# Side-chain requirements of a minibinder for molybdopterin synthase

The target is the molybdopterin synthase catalytic subunit from a Leptospiraceae bacterium.

Target sequence: MKPFETAVKNPTIYARISDQALDSGELDRFCADDDRSGGQVLFRGVVRGSADGRAVARLEYEVHEAIAVNTMRTILQEVAASSALHFAGAIHRGGVVLPGQPAVLVLTAARHRRAAYQANEAIIHRIKHEAPIWKKEVFVDGTHRWGHNCEH

Starting binder sequence: GLKEMIKKIYKLLDEMEKEGKDPKMIKFLRKQLREAEEMAKDASDDEKENLGIMLKNIYKYLKQ

A model of the two together, with the target as the first chain:
């Protein structure tokens, strides 16, 4: 008789674009009773108050929900499969985000912490480089520019 | 590069419009392509690379 549970089947995938303030509880609920995952990692990408020495008034994210969610789900599914995740989820803001507020949350859950950490880093990296989510930085002096989408 | 990908996406959007498909998405994406063309004029190498990847994923979505 083959081993009963030696691989992860059908990991739970969750992807959303939100015009509202992000709440990690939206992701945490998927892992609330999960006694299989010894490693759960939450990444919170927060808007900083300055960019290149200039005071940031706000970020404006321009995104088409269906296209962005499709890309995010593909990323989550691929990383979840390669890292044997039980859960992979991400929520990204659309619209106006103020300094100090989260723009993105990524939660990964895996049997052990190493896989959850490595997967989490891979997911956020790919979202920032691959998802069609455009960021405009609006400065306190009223000027604006495209912000860097990848981490610095 | 970026100019060729942008042309491919415009062409797909034109074809979709002639078929009467998803006018709101087409309007949004044409706006985004105009902004991408403006960004490309002064974009850093990293910004150009990220823009190219994002445009490629839009193209893949439209082709599916």
């Amino acid at each position: 008789m083959k081993p009963f549970e030696t691989a992860v089947k059908n990991p739970t995938i969750y992807a959303r674009i939100s015009d509202q303030a992000l709440d990690s509880g939206e992701l945490d609920r998927f892992c609330a009773d999960d006694d299989r995952s010894g490693g759960q990692v939450l990444f919170r990408g927060v808007v900083r108050g300055s960019a290149d020495g200039r005071a940031v008034a706000r970020l404006e994210y321009e995104v088409h929900e269906a296209i962005a969610v499709n890309t995010m789900r593909t990323i989550l599914q691929e990383v979840a499969a390669s890292s044997a995740l039980h859960f992979a989820g991400a929520i990204h803001r659309g619209g106006v985000v103020l300094p100090g507020q989260p723009a993105v949350l990524v939660l990964t859950a895996a049997r052990h912490r190493r896989a959850a950490y490595q997967a989490n880093e891979a997911i956020i990296h790919r979202i920032k480089h691959e998802a069609p989510i455009w960021k405009k930085e609006v400065f306190v002096d009223g000027t604006h520019r495209w912000g860097h989408n990848c981490e610095h | 590069g970026l100019k060729e990908m942008i042309k491919k996406i415009y062409k797909l959007l034109d074809e979709m419009e002639k078929e009467g498909k998803d006018p709101k998405m087409i309007k949004f994406l044409r706006k985004q392509l105009r902004e991408a063309e403006e960004m490309a004029k002064d974009a850093s190498d990293d910004e150009k690379e990220n823009l190219g990847i994002m445009l490629k994923n839009i193209y893949k979505y439209l082709k599916q």

All structures here are computed models, and every effect on binding is a prediction drawn from them rather than a measurement.

## Helix 3 and neighboring positions on helix 2

Introducing p.Glu47Gln, p.Met54Ile and p.Asn57Tyr into the starting binder leaves its predicted affinity about the same. Binder position 47 makes no steady contact either way. Ile54 retains methionine's packing on target Pro132 and Trp134 and adds Glu130. Tyr57 replaces a hydrogen bond to the target's Glu130 backbone with packing on Thr71, Thr74 and Glu130 and hydrogen bonds to Arg126 and Glu130. These additions bring no net benefit, so the starting sequence remains the working design.

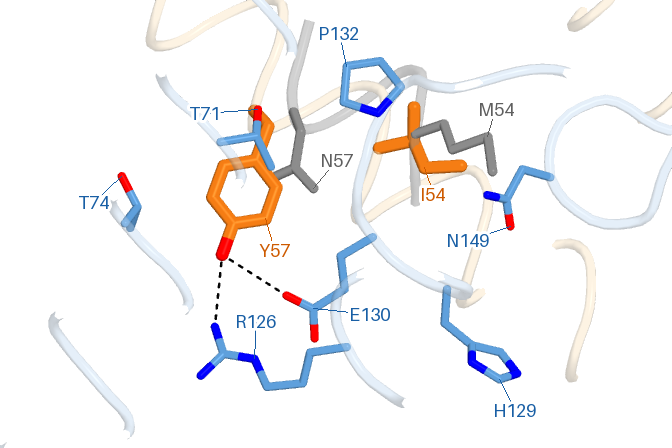
Binder p.Met54Ile and p.Asn57Tyr near target Thr71, Arg126, Glu130 and Pro132, with old side chains gray, new ones orange and target residues blue. Throughout, dashed lines are the polar contacts of just the one model drawn; only those that persist from model to model count as bonds in the text.

For p.Phe28His, p.Glu47Ser and p.Ile58Lys together, the prediction is strongly unfavorable. The variant cannot be placed reliably on the target and is discarded. In the working design, Phe28 on helix 2 lies against target Val63 and His64, and Ile58 on helix 3 against Pro132. Polar or charged replacements may suit these packing sites poorly, although the trial cannot apportion blame.

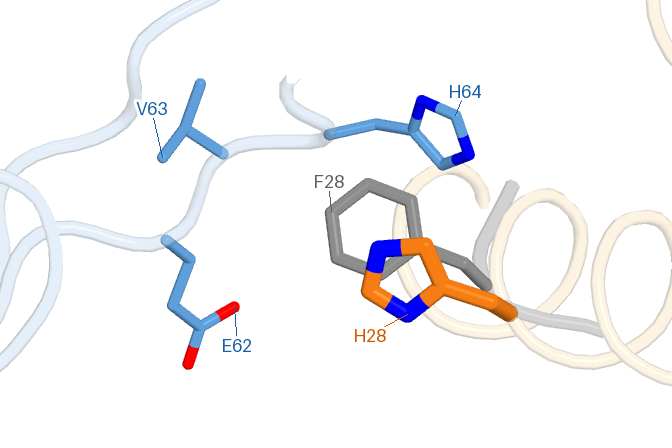
Binder p.Phe28His, overlaid on the earlier design's pose, beside target Glu62, Val63 and His64.

The combination of p.Phe28Ile, p.Tyr61Leu and p.Gln64Asn probably causes a large loss of affinity in the model. Again no dependable complex emerges, and nothing is retained. The binder gives up both the Phe28 ring and the Tyr61 ring, which rests on target Ile67 and Asn70, whereas its Gln64 only grazes Asn70. Hydrophobicity alone may not replace these broad aromatic surfaces.

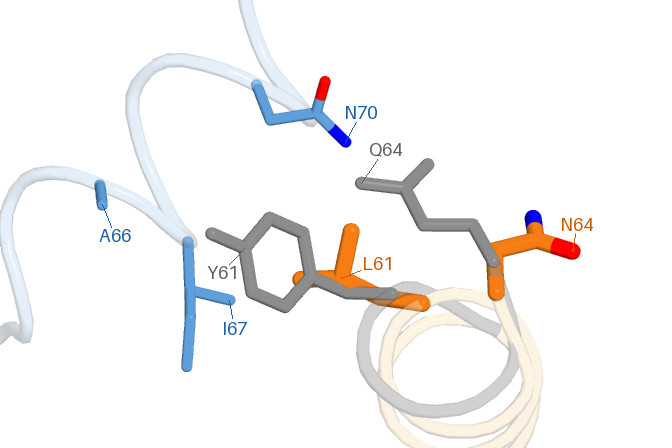
Binder p.Tyr61Leu and p.Gln64Asn beside target Ala66, Ile67 and Asn70.

With p.Met25Lys, p.Asn50Asp and p.Asn57Leu, the computed verdict is strongly unfavorable. The binding mode becomes uncertain, and the working design stands. Lysine puts a charge where binder Met25 covers target His64 and Ile67, and leucine cannot make binder Asn57's hydrogen bond to the Glu130 backbone. Either could matter, as could the new charge at binder position 50, which had only brushed target His129 and Cys150.

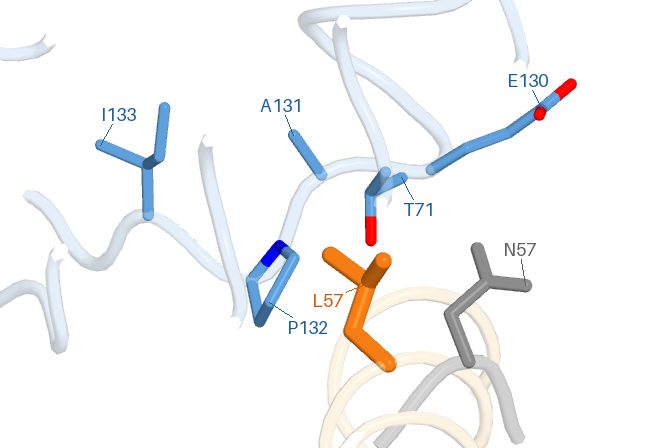
Binder p.Asn57Leu, overlaid on the earlier design's pose, near target Thr71, Glu130 and Pro132.

Introducing p.Ile58Val alone raises the predicted affinity. Both side chains pack on target Pro132, so the contacts do not explain the gain. Valine, a carbon shorter, may simply fit more comfortably while keeping the site nonpolar. This variant becomes the working design.

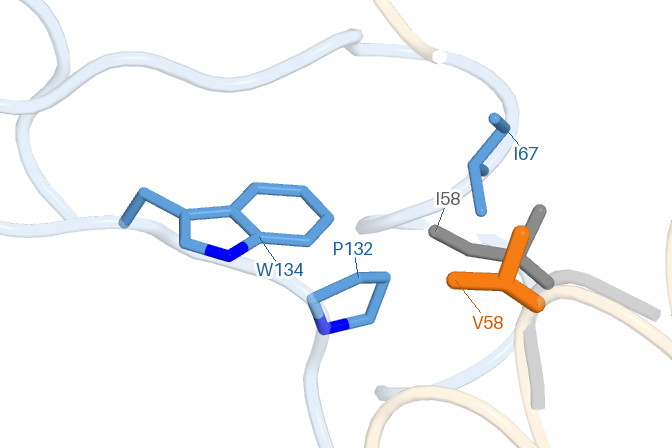
Binder p.Ile58Val among target Ile67, Pro132 and Trp134.

## Positions along helix 3

The substitution p.Glu47His has no appreciable predicted effect. In the working design, binder Glu47 now lies against target His148, whereas histidine finds no lasting partner. That contact appears dispensable, and the substitution is not adopted.

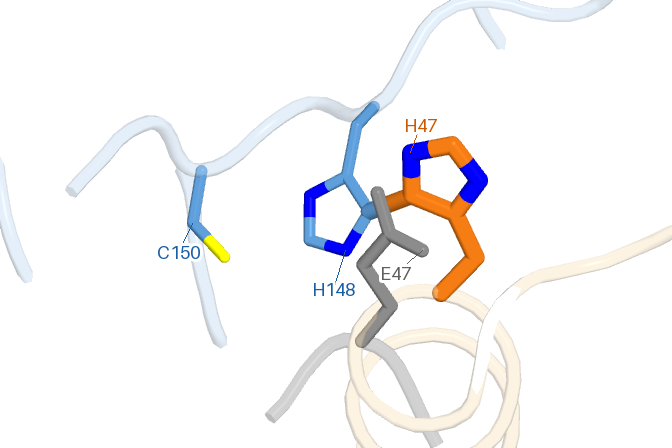
Binder p.Glu47His near target His148 and Cys150.

Modeling p.Glu47Asp, p.Tyr61Leu and p.Gln64Met points to a probable loss of affinity. Binder Tyr61 covers target Ala66, Ile67 and Asn70, but leucine only skims Ile67, Asn70 and Thr71. Binder Asp47 and Met64 hold no steady contacts. Elsewhere, binder Ile53 leaves target Glu130, while binder Glu35 gains packing on Trp134 and Asn50 a hydrogen bond to His129. The missing ring is a plausible but unisolated cause, and the set is dropped.

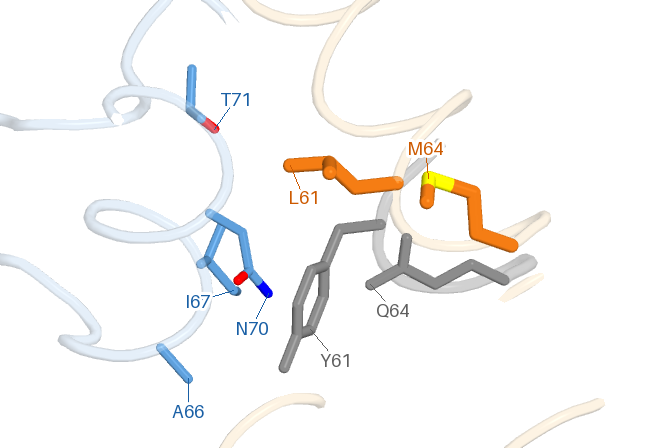
Binder p.Tyr61Leu and p.Gln64Met beside target Ala66, Ile67, Asn70 and Thr71.

For p.Glu47Ser, p.Asn50Thr and p.Tyr61Ile, the predicted verdict is unfavorable. Binder Ser47 loses target His148, while Thr50 keeps His129 and adds Cys150. Binder Ile61 packs on target Asn70 and Thr71 but no longer on Ala66 or Ile67, suggesting again that an aliphatic side chain covers this helix less well. The working design is unchanged.

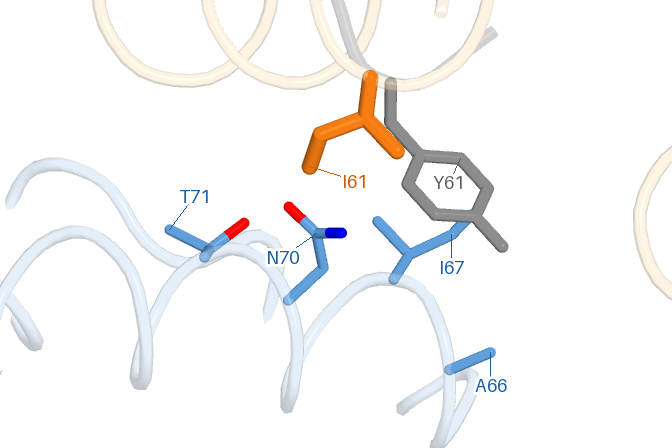
Binder p.Tyr61Ile beside target Ala66, Ile67, Asn70 and Thr71.

Introducing p.Met54Phe sharply lowers the predicted affinity. Binder Met54 packs on target Pro132 and Trp134, whereas the phenylalanine variant yields no trustworthy arrangement. A rigid ring may be too bulky for a space that flexible methionine can occupy, and it is not kept.

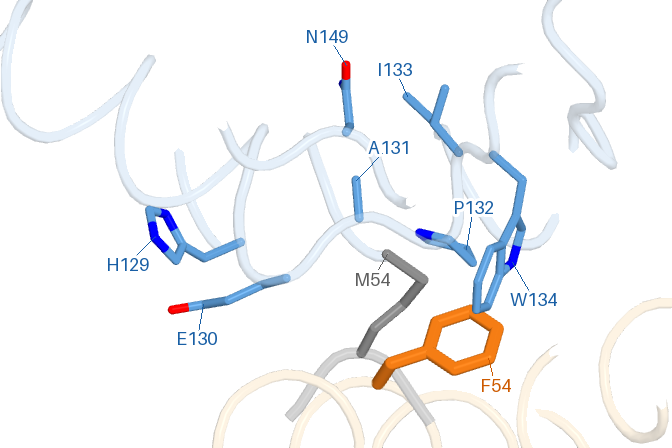
Binder p.Met54Phe beside target residues His129 to Trp134.

The prediction for p.Asn50Gln is favorable. Both amides pack on target His129, so the contacts offer no clear explanation, though glutamine's extra methylene may give it a more useful reach toward this helix end. Gln50 joins Val58 in the working design.

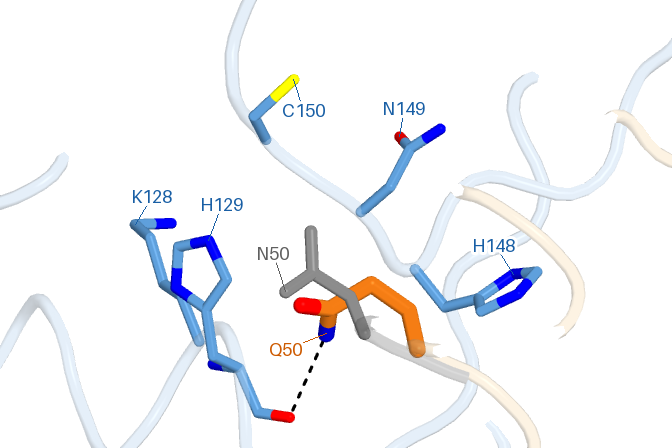
Binder p.Asn50Gln near target Lys128, His129 and Asn149.

## Aromatic side chains at the interface

The substitution p.Tyr61His probably brings a large loss of affinity in the model. Histidine still packs on target Ala66 and Ile67 and exchanges packing on Asn70 for a hydrogen bond, while binder Gln32 gains one to target Trp134. The smaller, more polar ring perhaps buries this surface less effectively despite the added bonds. Tyr61 stays.

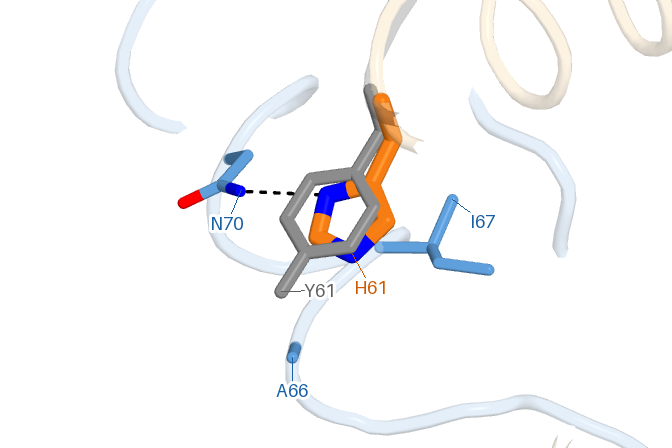
Binder p.Tyr61His beside target Ala66, Ile67 and Asn70.

For p.Phe28Tyr, p.Met39Ser and p.Met54Tyr, the computed verdict is strongly unfavorable. Binder Tyr28 bonds to the target's Val63 backbone but loses packing on Glu62 and Trp134, and Ser39 trades packing on Trp146 for a hydrogen bond. Binder Tyr54 contacts target Ile133 instead of Ala131 while keeping Pro132 and Trp134. Despite some new packing elsewhere, the salt bridge from binder Lys31 to target Glu62 disappears, as does Val58's contact with Pro132. A ring at position 54 may again disturb the fit, but it is not tested alone here. The set is rejected.

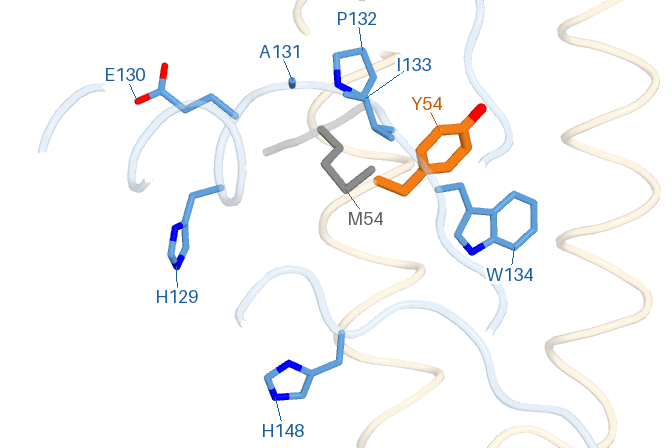
Binder p.Met54Tyr beside target Ala131, Pro132, Ile133 and Trp134.

Introducing p.Tyr61Asn greatly lowers the predicted affinity. Asparagine forms a hydrogen bond to target Thr71 but abandons Ala66, Ile67 and Asn70. Contacts around target Trp134 also shift, with binder Phe28 leaving and Gln32, Met39 and Leu51 forming new ones. As with histidine, a polar bond seems a poor substitute for tyrosine's coverage, so the working design stands.

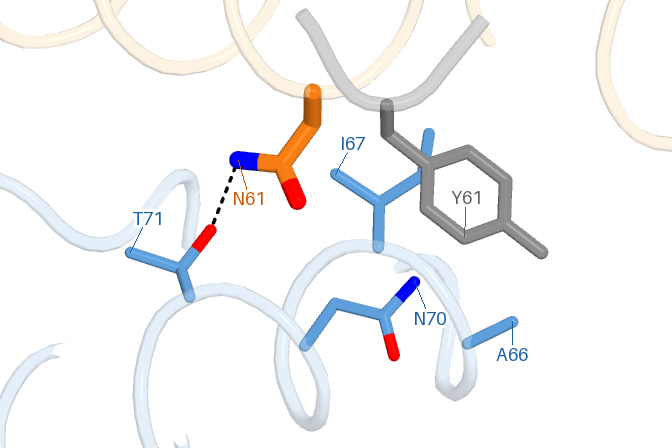
Binder p.Tyr61Asn beside target Ala66, Ile67, Asn70 and Thr71.

On its own, p.Phe28Tyr has essentially no predicted effect. Tyrosine keeps the packing on target Val63 and His64 and bonds to the His64 backbone. It loses Glu62 and Trp134, while binder Leu51 and Leu55 move onto Trp134. This tolerance suggests that the earlier triple substitution suffered mainly from positions 39 or 54. Phe28 is retained.

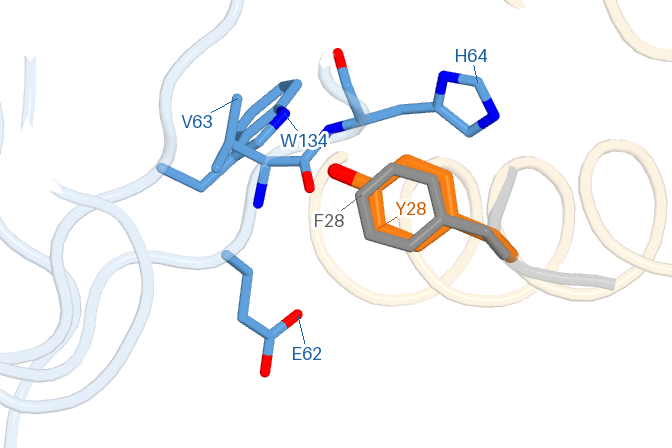
Binder p.Phe28Tyr among target Glu62, Val63, His64 and Trp134.

## Around target Trp134 and Ile67

Together, p.Glu19Ala, p.Glu35Arg and p.Met54Gln probably give a large gain in modeled affinity. Binder position 19, on helix 1, has no steady target contact before or after. On helix 2, Arg35 packs on target Trp134 as well as Trp146, and replaces a glutamate that sat near the like-charged target Glu62 in the starting model. Binder Gln54 preserves methionine's packing on Pro132 and Trp134, adds Glu130, and forms hydrogen bonds to Trp134 and the Ala131 backbone. Relief of repulsion and a slender polar side chain could both contribute, but neither is isolated. All three substitutions enter the working design.

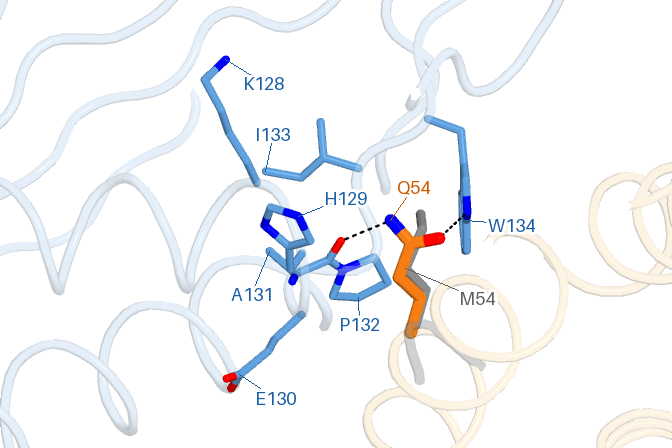
Binder p.Met54Gln beside target Glu130, Ala131, Pro132 and Trp134.

For p.Leu29Ala, the predicted verdict is unfavorable. Binder Leu29 packs on target Ile67, which alanine is too short to hold. Binder Gln32 also loses its hydrogen bond to target Glu62, and Phe28 its contact with Trp134. New packing on Trp134 by binder Ala36, Met39 and Leu51 apparently fails to compensate, and leucine is kept.

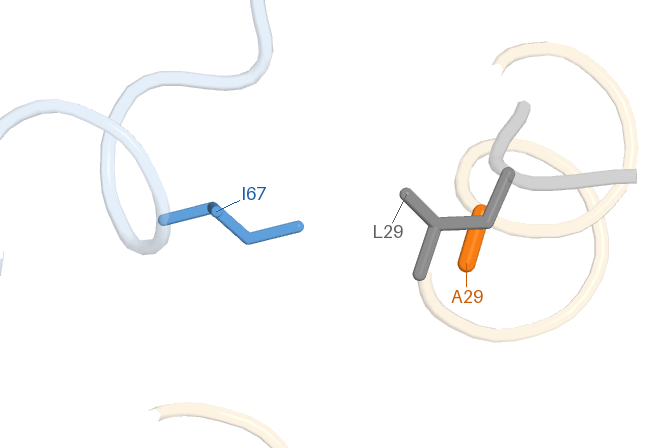
Binder p.Leu29Ala beside target Ile67.

Introducing p.Met39Gln, p.Leu51Glu and p.Ile53Phe leaves the predicted affinity roughly unchanged. Binder Gln39 and Phe53 keep their predecessors' packing on target Trp146 and Glu130, respectively. Binder Glu51 turns a glancing contact with target Trp134 into a hydrogen bond, but Gln54 loses its own bond to that residue and gains one to the Ile133 backbone. The exchanges may cancel, and the set is not adopted.

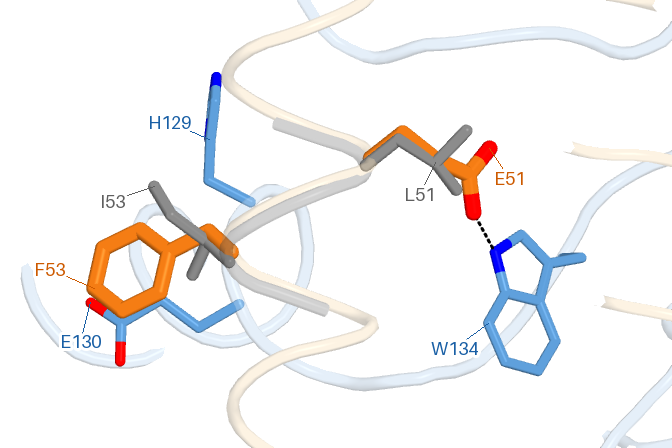
Binder p.Ile53Phe and p.Leu51Glu near target His129, Glu130 and Trp134.

## What the predictions favor

The best design carries p.Glu19Ala, p.Glu35Arg, p.Asn50Gln, p.Met54Gln and p.Ile58Val. It is predicted to bind far better than the starting sequence, with a confidently modeled interface.

Final binder sequence: GLKEMIKKIYKLLDEMEKAGKDPKMIKFLRKQLRRAEEMAKDASDDEKEQLGIQLKNVYKYLKQ

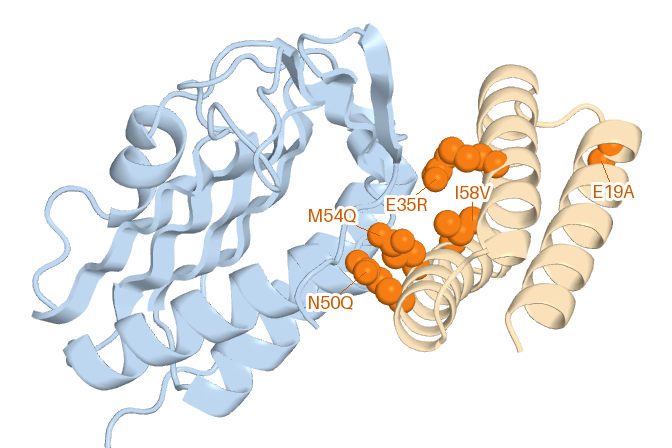
The final complex, with the target pale blue, the binder pale orange and side chains that differ from the start as orange spheres.

Across target Val63 to Asn70, the predictions favor broad hydrophobic coverage: tyrosine at binder position 61, phenylalanine or tyrosine at 28, and leucine at 29, supported by Met25. Binder Lys31 and Gln32 supply polar partners for target Glu62, and Arg35 lies against Trp134 and Trp146.

Along target Lys128 to Trp134, they favor slender or compact side chains. Binder Gln50, Gln54 and Asn57 bond to the backbone of target Lys128, Ala131 and Glu130, respectively, in the final model, while Val58 rests on Pro132. Binder position 47 appears permissive, and positions 39, 51 and 53 tolerate the one joint change that preserves their partners.

The models argue against aromatic rings at binder position 54, smaller replacements for Tyr61 and truncation of Leu29, and more tentatively against lysine at 25 or 58. Added hydrogen bonds do not reliably improve predicted binding when they come at the expense of packing.